# Shaping a minibinder for a DUF3782 protein

The target was a DUF3782 domain-containing protein from a Candidatus Lokiarchaeota archaeon, and the sequence used may represent just one domain.

Target sequence: MKLGFEEAKRERDALKAYLATTSTRSGFNLEKLVLNVLKNELIQENIDRSKISQINLIDKEGDVYFKNYSTDIDVLFQDGKTILMEIKATADNRDIYDLLRKAKLYELQMGVKPDKLILACLEINRTNFKQAIKQDVNLIAGQIT

Starting minibinder, 73 residues: DLERAMDRAYEEVGGVPPRDARRARRTALRILALIERHAGIRSPRSQRALRDYVTLAYRVSLQLRRALDEASQ

Backbone model:
């Protein structure tokens, strides 16, 4: 069957709903499972060279968020360059702005400006994709809808 | 089938070393196995959706590995 991107997305959404309702453990989340496997496999492949880590950040002075706000970055990659990376299921403008704010907080705390910001996602719509490009956020997307 | 979809994704992404493509494939198939362990996927619609979802995960896995490989230069 030849389906457009919108029909394929509807079928994936239906699968997510089906799995959520048929689970004997009500906590099943398809998207969380996928993201965790992707992130953990990437981390394991790089941990022996100390290239990758997760970091926690605190906005002690409220320079970016508000005083004592705590957040983290999914993936910090350092091997000659510094890359901040966030991994999402469906990304939108909020995720883009959040990564930009985390990058600013990182720079203030670590004294190093990241060389690249990567937002990785399974899906993103075209409007949000264009916004990421405008804001110099490097986007990795499984599909742009 | 899933194998053909993965081959197409590998070509479309481009610039991924064969070792990294094998790792990305293993990651995607692990995701498939975990989903199938959770529930039986029997209808043709659900099987198509599962294949599509695994293919998206494969594409992202390829691109993540390419980005890190490029950064290691």
């Amino acid at each position: 069957m030849k389906l457009g991107f919108e029909e394929a997305k509807r079928e994936r959404d239906a699968l997510k709903a089906y799995l959520a309702t048929t689970s004997t453990r009500s906590g099943f989340n398809l998207e969380k499972l996928v993201l965790n496997v992707l992130k953990n496999e990437l981390i394991q492949e790089n941990i022996d060279r100390s290239k990758i880590s997760q970091i926690n950040l605190i906005d002690k002075e409220g320079d970016v968020y508000f005083k004592n706000y705590s957040t983290d970055i999914d993936v910090l990659f350092q091997d000659g360059k510094t890359i901040l990376m966030e991994i999402k299921a469906t990304a939108d403008n909020r995720d883009i702005y959040d990564l930009l704010r985390k990058a600013k907080l990182y720079e203030l705390q670590m004294g190093v400006k990241p060389d690249k910001l990567i937002l990785a996602c399974l899906e993103i719509n075209r409007t949000n994709f264009k916004q990421a490009i405008k804001q110099d956020v490097n986007l990795i997307a499984g599909q742009i809808t | 089938d899933l194998e053909r979809a993965m081959d197409r994704a590998y070509e479309e992404v481009g610039g991924v070393p064969p070792r990294d493509a094998r790792r990305a494939r293993r990651t995607a198939l692990r995701i498939l196995a975990l989903i199938e362990r959770h529930a039986g996927i029997r209808s043709p619609r659900s099987q198509r959706a599962l294949r599509d979802y695994v293919t998206l995960a494969y594409r992202v896995s390829l691109q993540l590995r390419r980005a890190l490989d490029e950064a290691s230069q």

The site on the target spanned helices, strands and loops. Its helices offered hydrophobic residues such as L15, L19, V34, L38 and L42, along with the charged E7, E11, R12, E41 and E45. Its strands added F77, M85, A120 and I140, and its loops supplied F28, L122 and G142. The binder lay against this surface with its second and third helices.

None of these binders was made or tested, so all structures and binding effects were computed predictions. Each mutant carried one change to the template, meaning the best design at that point, and was compared with it.

## Helix 3 against the target's strands and loops

The L56D change, in binder helix 3, was predicted to strengthen engagement with the target. The leucine had rested against target R12, E123, G142 and Q143, a polar setting for a hydrophobic side chain. Aspartate stayed against G142 and formed a salt bridge with R12. Meanwhile, binder D52 lost its close approach to the like-charged target E11 and its packing against R12, and binder V60 reached target I140. A better match to the polar surroundings probably helped, and L56D was carried into the template.

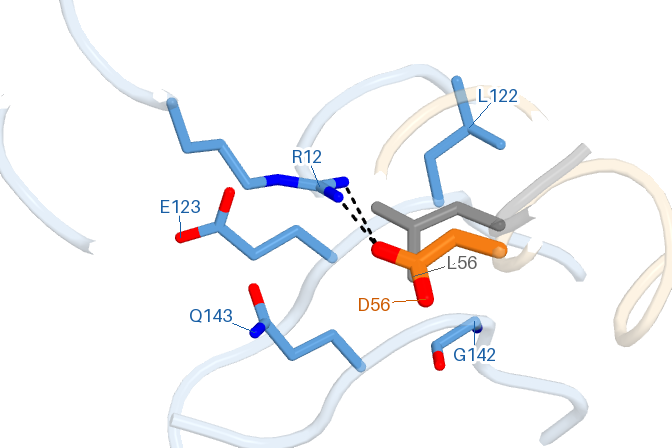
Binder L56D near target R12, E123, G142 and Q143, with the old side chain in gray, the new one in orange and target residues in blue. Here and below, any dashes link polar atoms that lie close in one sampled model; a bond that most other predictions lack is treated as absent in the text.

Mutant L64I behaved in the models as a binder equivalent to the template. Further along helix 3, leucine had met a hydrophobic patch formed by target M85, A120 and I140. Isoleucine kept these partners and added target L42. The two side chains share their size and nonpolar character, and the patch apparently accepted either branching pattern. The template kept leucine.

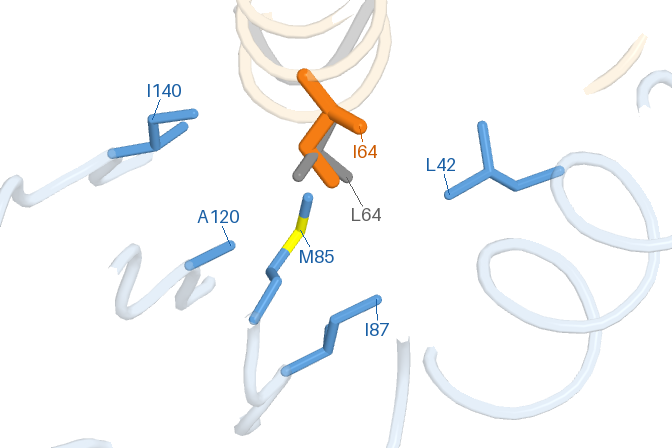
Binder L64I with target L42, M85, A120 and I140.

## Contacts along the target's helices

The binder bearing I35A, in helix 2, was expected to hold the target far less well than the template. Isoleucine had lain against target L19 and V34, whereas alanine touched only F28. Over in helix 3, binder R59 lost its contact with target G142, and binder Q63 lost its hydrogen bond to the backbone of target A141. Removing so much side chain probably left a hydrophobic gap and altered how the binder sat. The change was discarded.

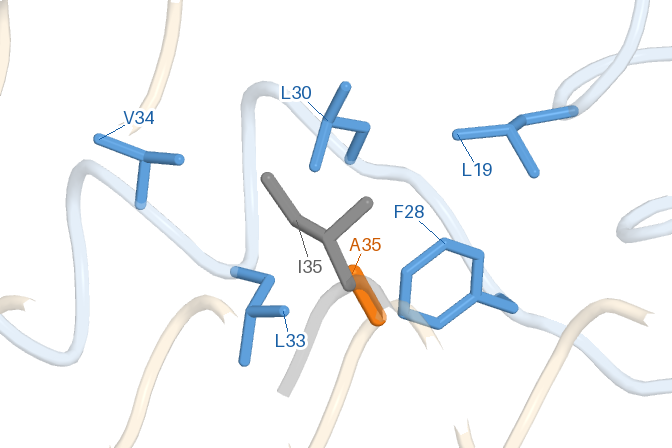
Binder I35A with target L19, F28, L30 and V34.

D52S, in helix 3, seemed not to matter for predicted binding. The template's aspartate only grazed target R12, while serine lay against that arginine and formed a hydrogen bond with it. Polar groups must give up bonds to water in order to pair with each other, which may explain why the new bond brought no clear benefit. Aspartate stayed.

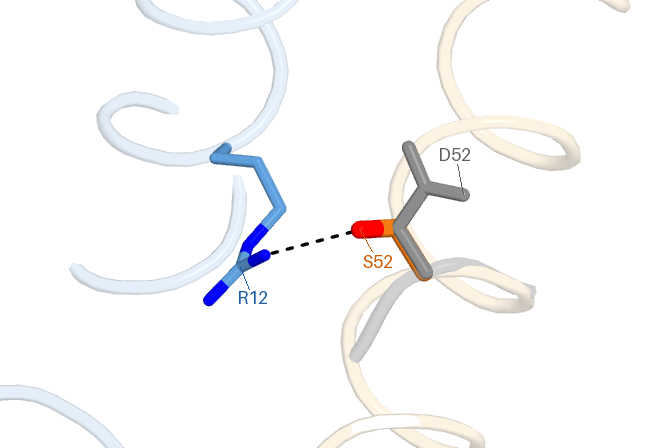
Binder D52S beside target R12.

With I35M, modelled engagement with the target weakened. Methionine preserved the isoleucine's contacts with target L19 and V34 and extended to L15. The backbone of binder A39 also gained a hydrogen bond to target Y18, but binder L50 lost its own contact with L15. The longer, more flexible chain may have displaced a neighbour rather than filled empty space. Together with the alanine result, this suggested that the position needed isoleucine's compact bulk, and the template retained it.

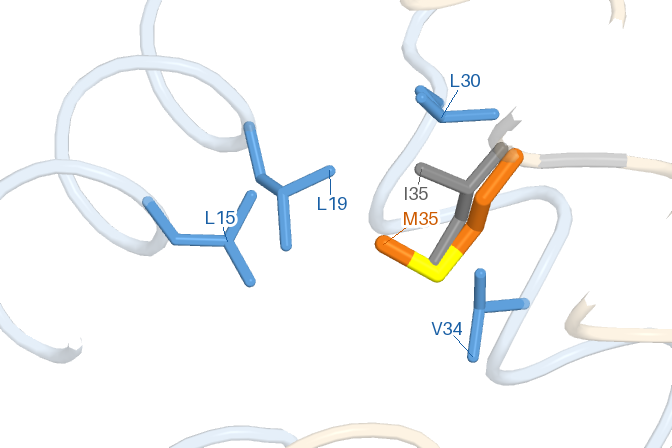
Binder I35M with target L15, L19, L30 and V34.

Mutant R45Q was predicted to behave much like the template. Near the start of helix 3, arginine had formed a salt bridge with target E7 and leaned against E11. Glutamine kept only the E11 contact, and binder V60 moved off target I140. The salt bridge apparently contributed little, as is common for charge pairs that water can reach. The change was not adopted.

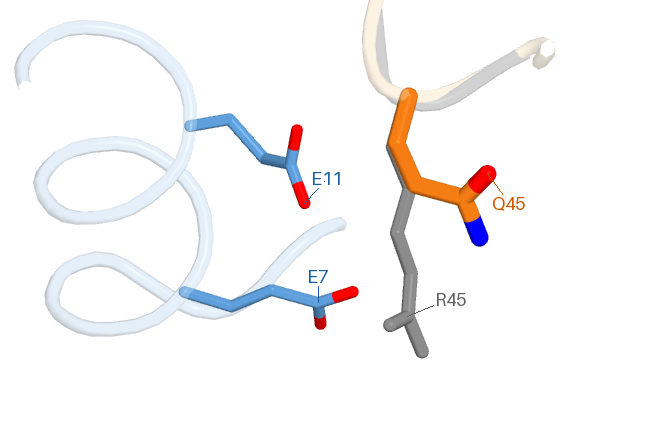
Binder R45Q with target E7 and E11.

The binder bearing R48Q was computed to stick to the target about as well as the template. One turn further along helix 3, this arginine had paired with target E11, whereas glutamine found no lasting partner. Binder A49, V60 and S72 also lost their respective contacts with target L15, I140 and D79. This second salt bridge therefore looked dispensable too, at least when removed alone. The template remained as it was.

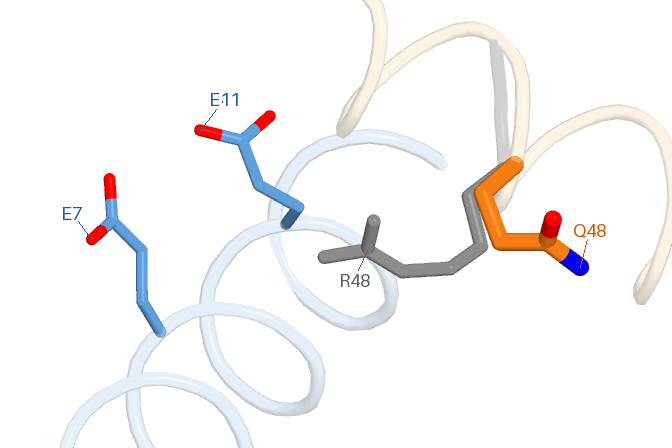
Binder R48Q with target E7 and E11.

R23L, in helix 2, seemed to hurt predicted binding badly. Both arginine and leucine lay against target E45, so the local contacts did not explain the size of the loss. Further away, binder R59 left target G142, and binder Q63 lost its bond to target A141. One possibility was that a positive charge suited this acidic stretch of the target even without a steady salt bridge. Arginine was retained.

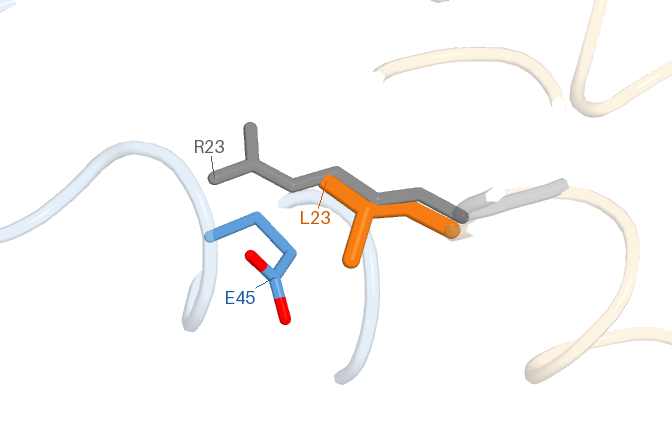
Binder R23L beside target E45.

## The patch around target I140

The L64N mutant's predicted engagement with the target fell sharply. Leucine had nestled among target M85, A120 and I140, but with asparagine the binder could not be placed reliably, so its new contacts were unknown. Asparagine is not much smaller than leucine, but its amide needs hydrogen-bond partners that these nonpolar side chains could hardly supply. The cost of burying that group was a plausible cause, and the change was dropped.

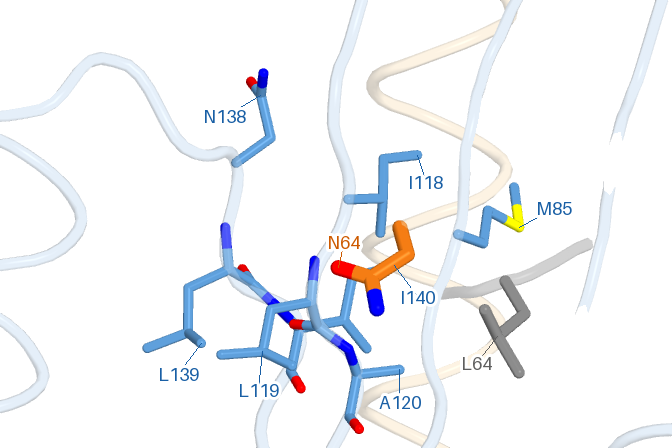
Binder L64N, laid onto the template's pose, with target M85, A120 and I140.

Mutant L64Y behaved in the models as a severely compromised binder. Tyrosine touched target L42, M85, A120 and I140, just as isoleucine had. Toward the end of helix 3, however, binder L68 and A71 both lost target F77, and binder S72 lost its hydrogen bond to target D79. The large ring probably pushed that end of the helix away. Across the substitutions at this position, the patch appeared to prefer a medium-sized aliphatic residue, and leucine stayed.

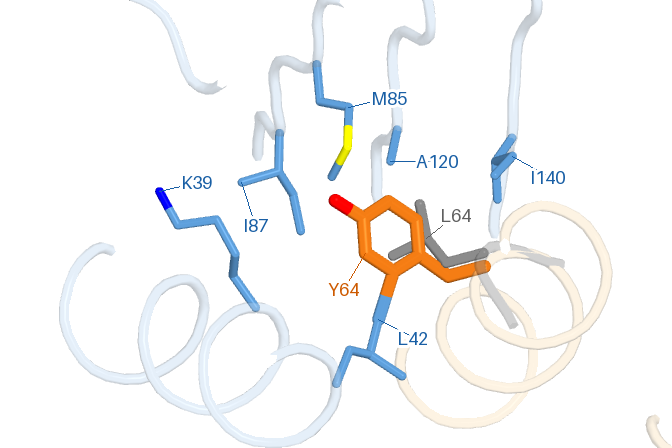
Binder L64Y with target L42, M85, I87, A120 and I140.

The binder bearing Q63G, at the neighbouring position in helix 3, was predicted to hold the target better than the template. Glutamine had rested on target I140 and hydrogen-bonded to the backbone of A141, while glycine scarcely reached I140. Binder V60, L64 and S72 also lost their respective contacts with target I140, M85 and D79.

These losses did not explain the gain, particularly as glycine usually destabilizes a helix. Removing the side chain may have eased crowding, but that remained a guess. The result did suggest that losing the A141 bond was not enough to account for the effects of I35A and R23L. Q63G joined L56D in the template.

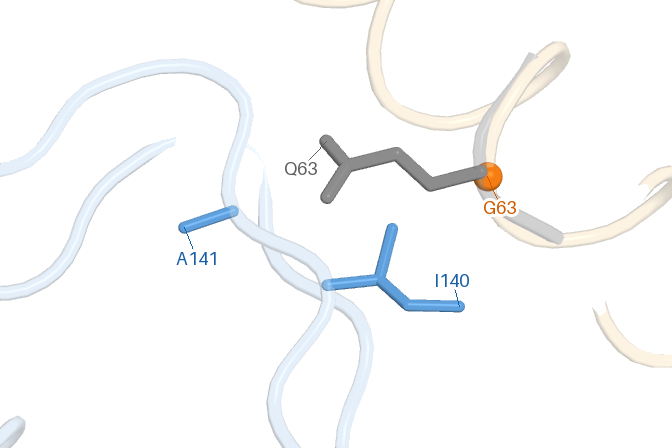
Binder Q63G with target I140 and A141.

## The middle of the interface

T27Q, in helix 2, appeared very damaging to predicted binding. Threonine had fitted against target L38 and E41 and formed a hydrogen bond with E41. The glutamine mutant yielded no trustworthy bound arrangement. Glutamine can also form hydrogen bonds, so the difficulty may have been its length, in a place where a short side chain allowed the helices to lie close together. Threonine was kept.

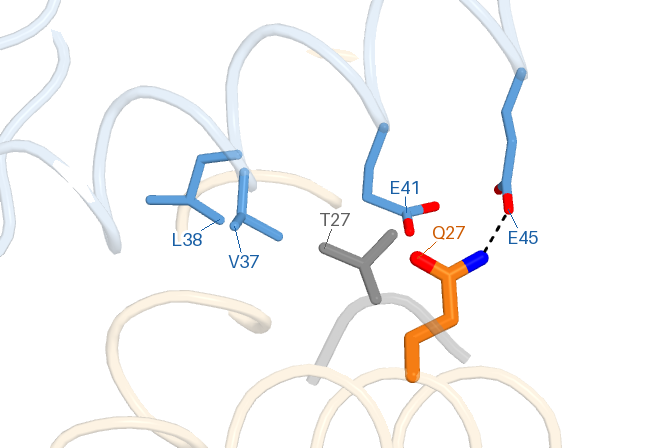
Binder T27Q with target V37, L38, E41 and E45.

When L64I was made again, now alongside Q63G, modelled engagement remained steady. Leucine in this template touched target L42, A120 and I140, and isoleucine added M85. Binder A71 gained target I83 and binder S72 regained its bond to target D79, while binder I31 lost target L38. The two isomers thus looked interchangeable in both backgrounds, and the template again kept leucine.

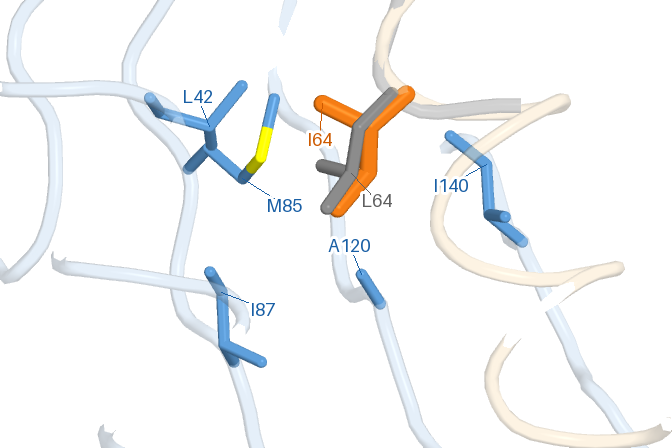
Binder L64I with target L42, M85, I87, A120 and I140.

Mutant D56H was computed to be about as good a binder as the template. By this stage the aspartate contacted only target G142, and its earlier salt bridge with R12 was absent. Histidine touched target G142 and Q143, while binder A49 gained target R12 and binder A57 gained target L38. Because histidine served equally well, the benefit of L56D may have come more from replacing leucine with a polar residue than from negative charge itself. Aspartate remained.

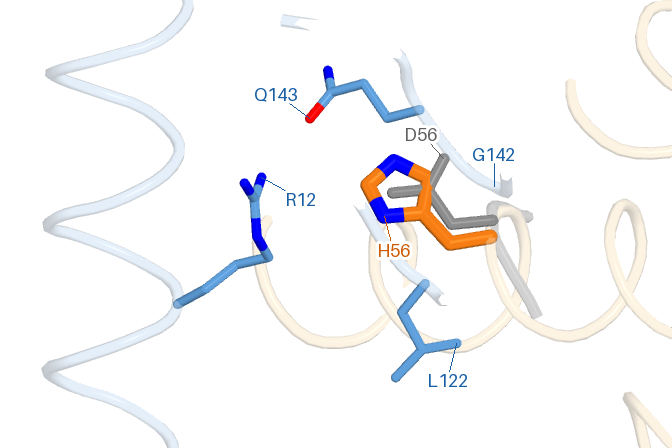
Binder D56H with target R12, L122, G142 and Q143.

The binder bearing S61Y, in helix 3, was expected to stick far more weakly than the template. Serine had only brushed target L38, whereas tyrosine pressed against L38, E41 and L42. Binder R23 gained a salt bridge with target E45, and the backbone of binder A39 bonded to target Y18, but binder R59 lost target G142. Despite the added contacts, the ring probably acted as a wedge in a space suited to a small residue. The change was discarded.

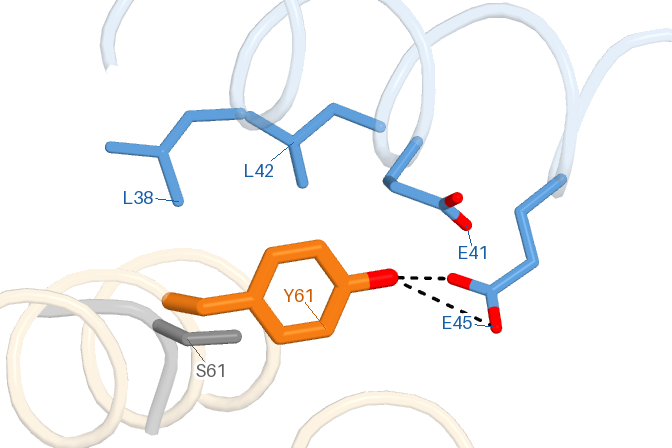
Binder S61Y with target L38, E41, L42 and E45.

## The flank near target Y18 and L33

S46L, early in helix 3, seemed to make little difference to predicted binding. Serine had no consistent partner on the target, while leucine reached A14, L15 and Y18. Such hydrophobic packing is often favorable, and the contacts did not reveal why it brought no gain here. Serine stayed in the template.

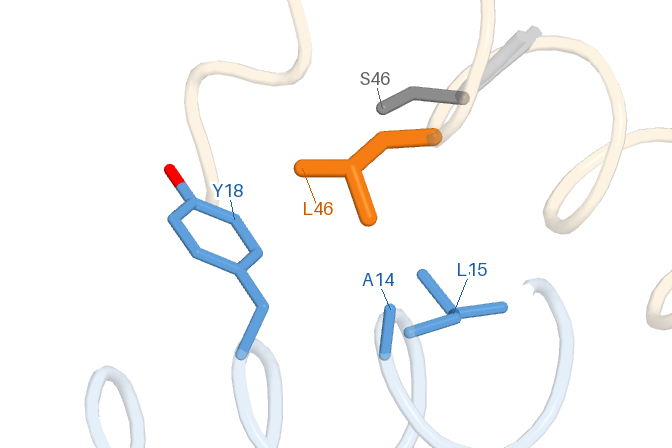
Binder S46L with target A14, L15 and Y18.

With L34E, in helix 2, engagement with the target was predicted to hold steady. Leucine had touched target L30, L33 and V34, and glutamate kept only L33. Binder H38 gained a contact with target R25, while binder T27 lost its hydrogen bond to target E41. Position 34 of the binder probably lay near enough to the rim for a carboxylate to remain in water. The change was not carried forward.

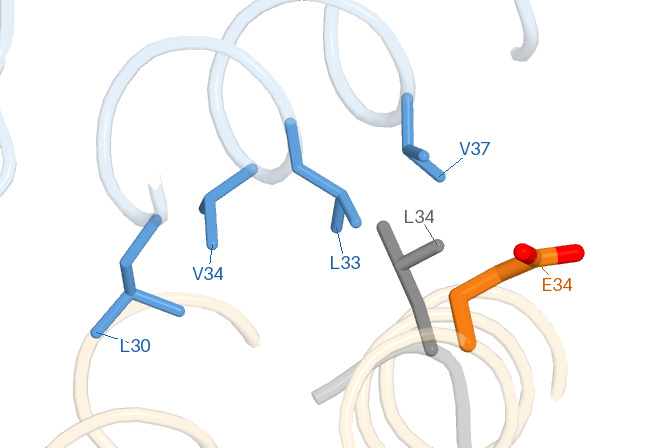
Binder L34E with target L30, L33, V34 and V37.

## The interface as a whole

The best design overall carried L56D and Q63G. It was predicted to bind better than the starting minibinder, and its interface was modelled with confidence.

Final design: DLERAMDRAYEEVGGVPPRDARRARRTALRILALIERHAGIRSPRSQRALRDYVTDAYRVSLGLRRALDEASQ

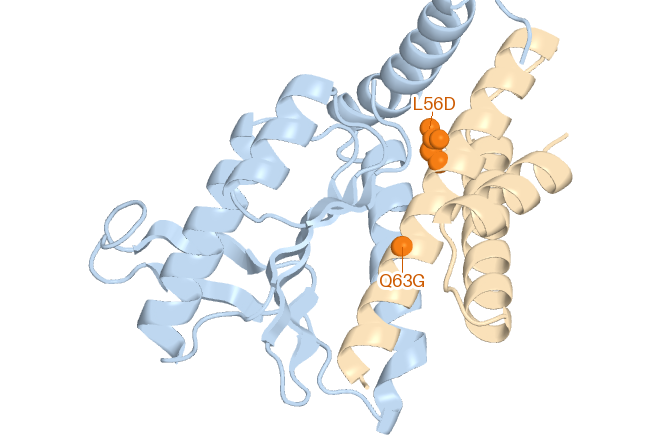
The whole final complex, with the target in pale blue, the binder in pale orange and the L56D and Q63G changes marked as orange spheres.

The predictions favored closely fitting aliphatic side chains at two binder positions: isoleucine at 35, against target L19 and V34, and leucine or isoleucine at 64, against target L42, A120 and I140. Along the target helix bearing L38, E41 and E45, they favored a binder with arginine at 23, the short threonine at 27 and the small serine at 61. The predicted gains came from a polar residue at binder position 56, near target G142, and from glycine at 63, opposite target I140. Binder positions 34, 45, 46, 48 and 52 each tolerated the one substitution tried.

The binder changes to avoid, according to the predictions, were shrinking or lengthening I35, placing an amide or a bulky ring at 64, enlarging T27 or S61, and replacing R23 with a hydrophobic residue. Added contacts were a poor guide to predicted binding on this target, which appeared to depend more on giving each position a side chain of suitable size and polarity.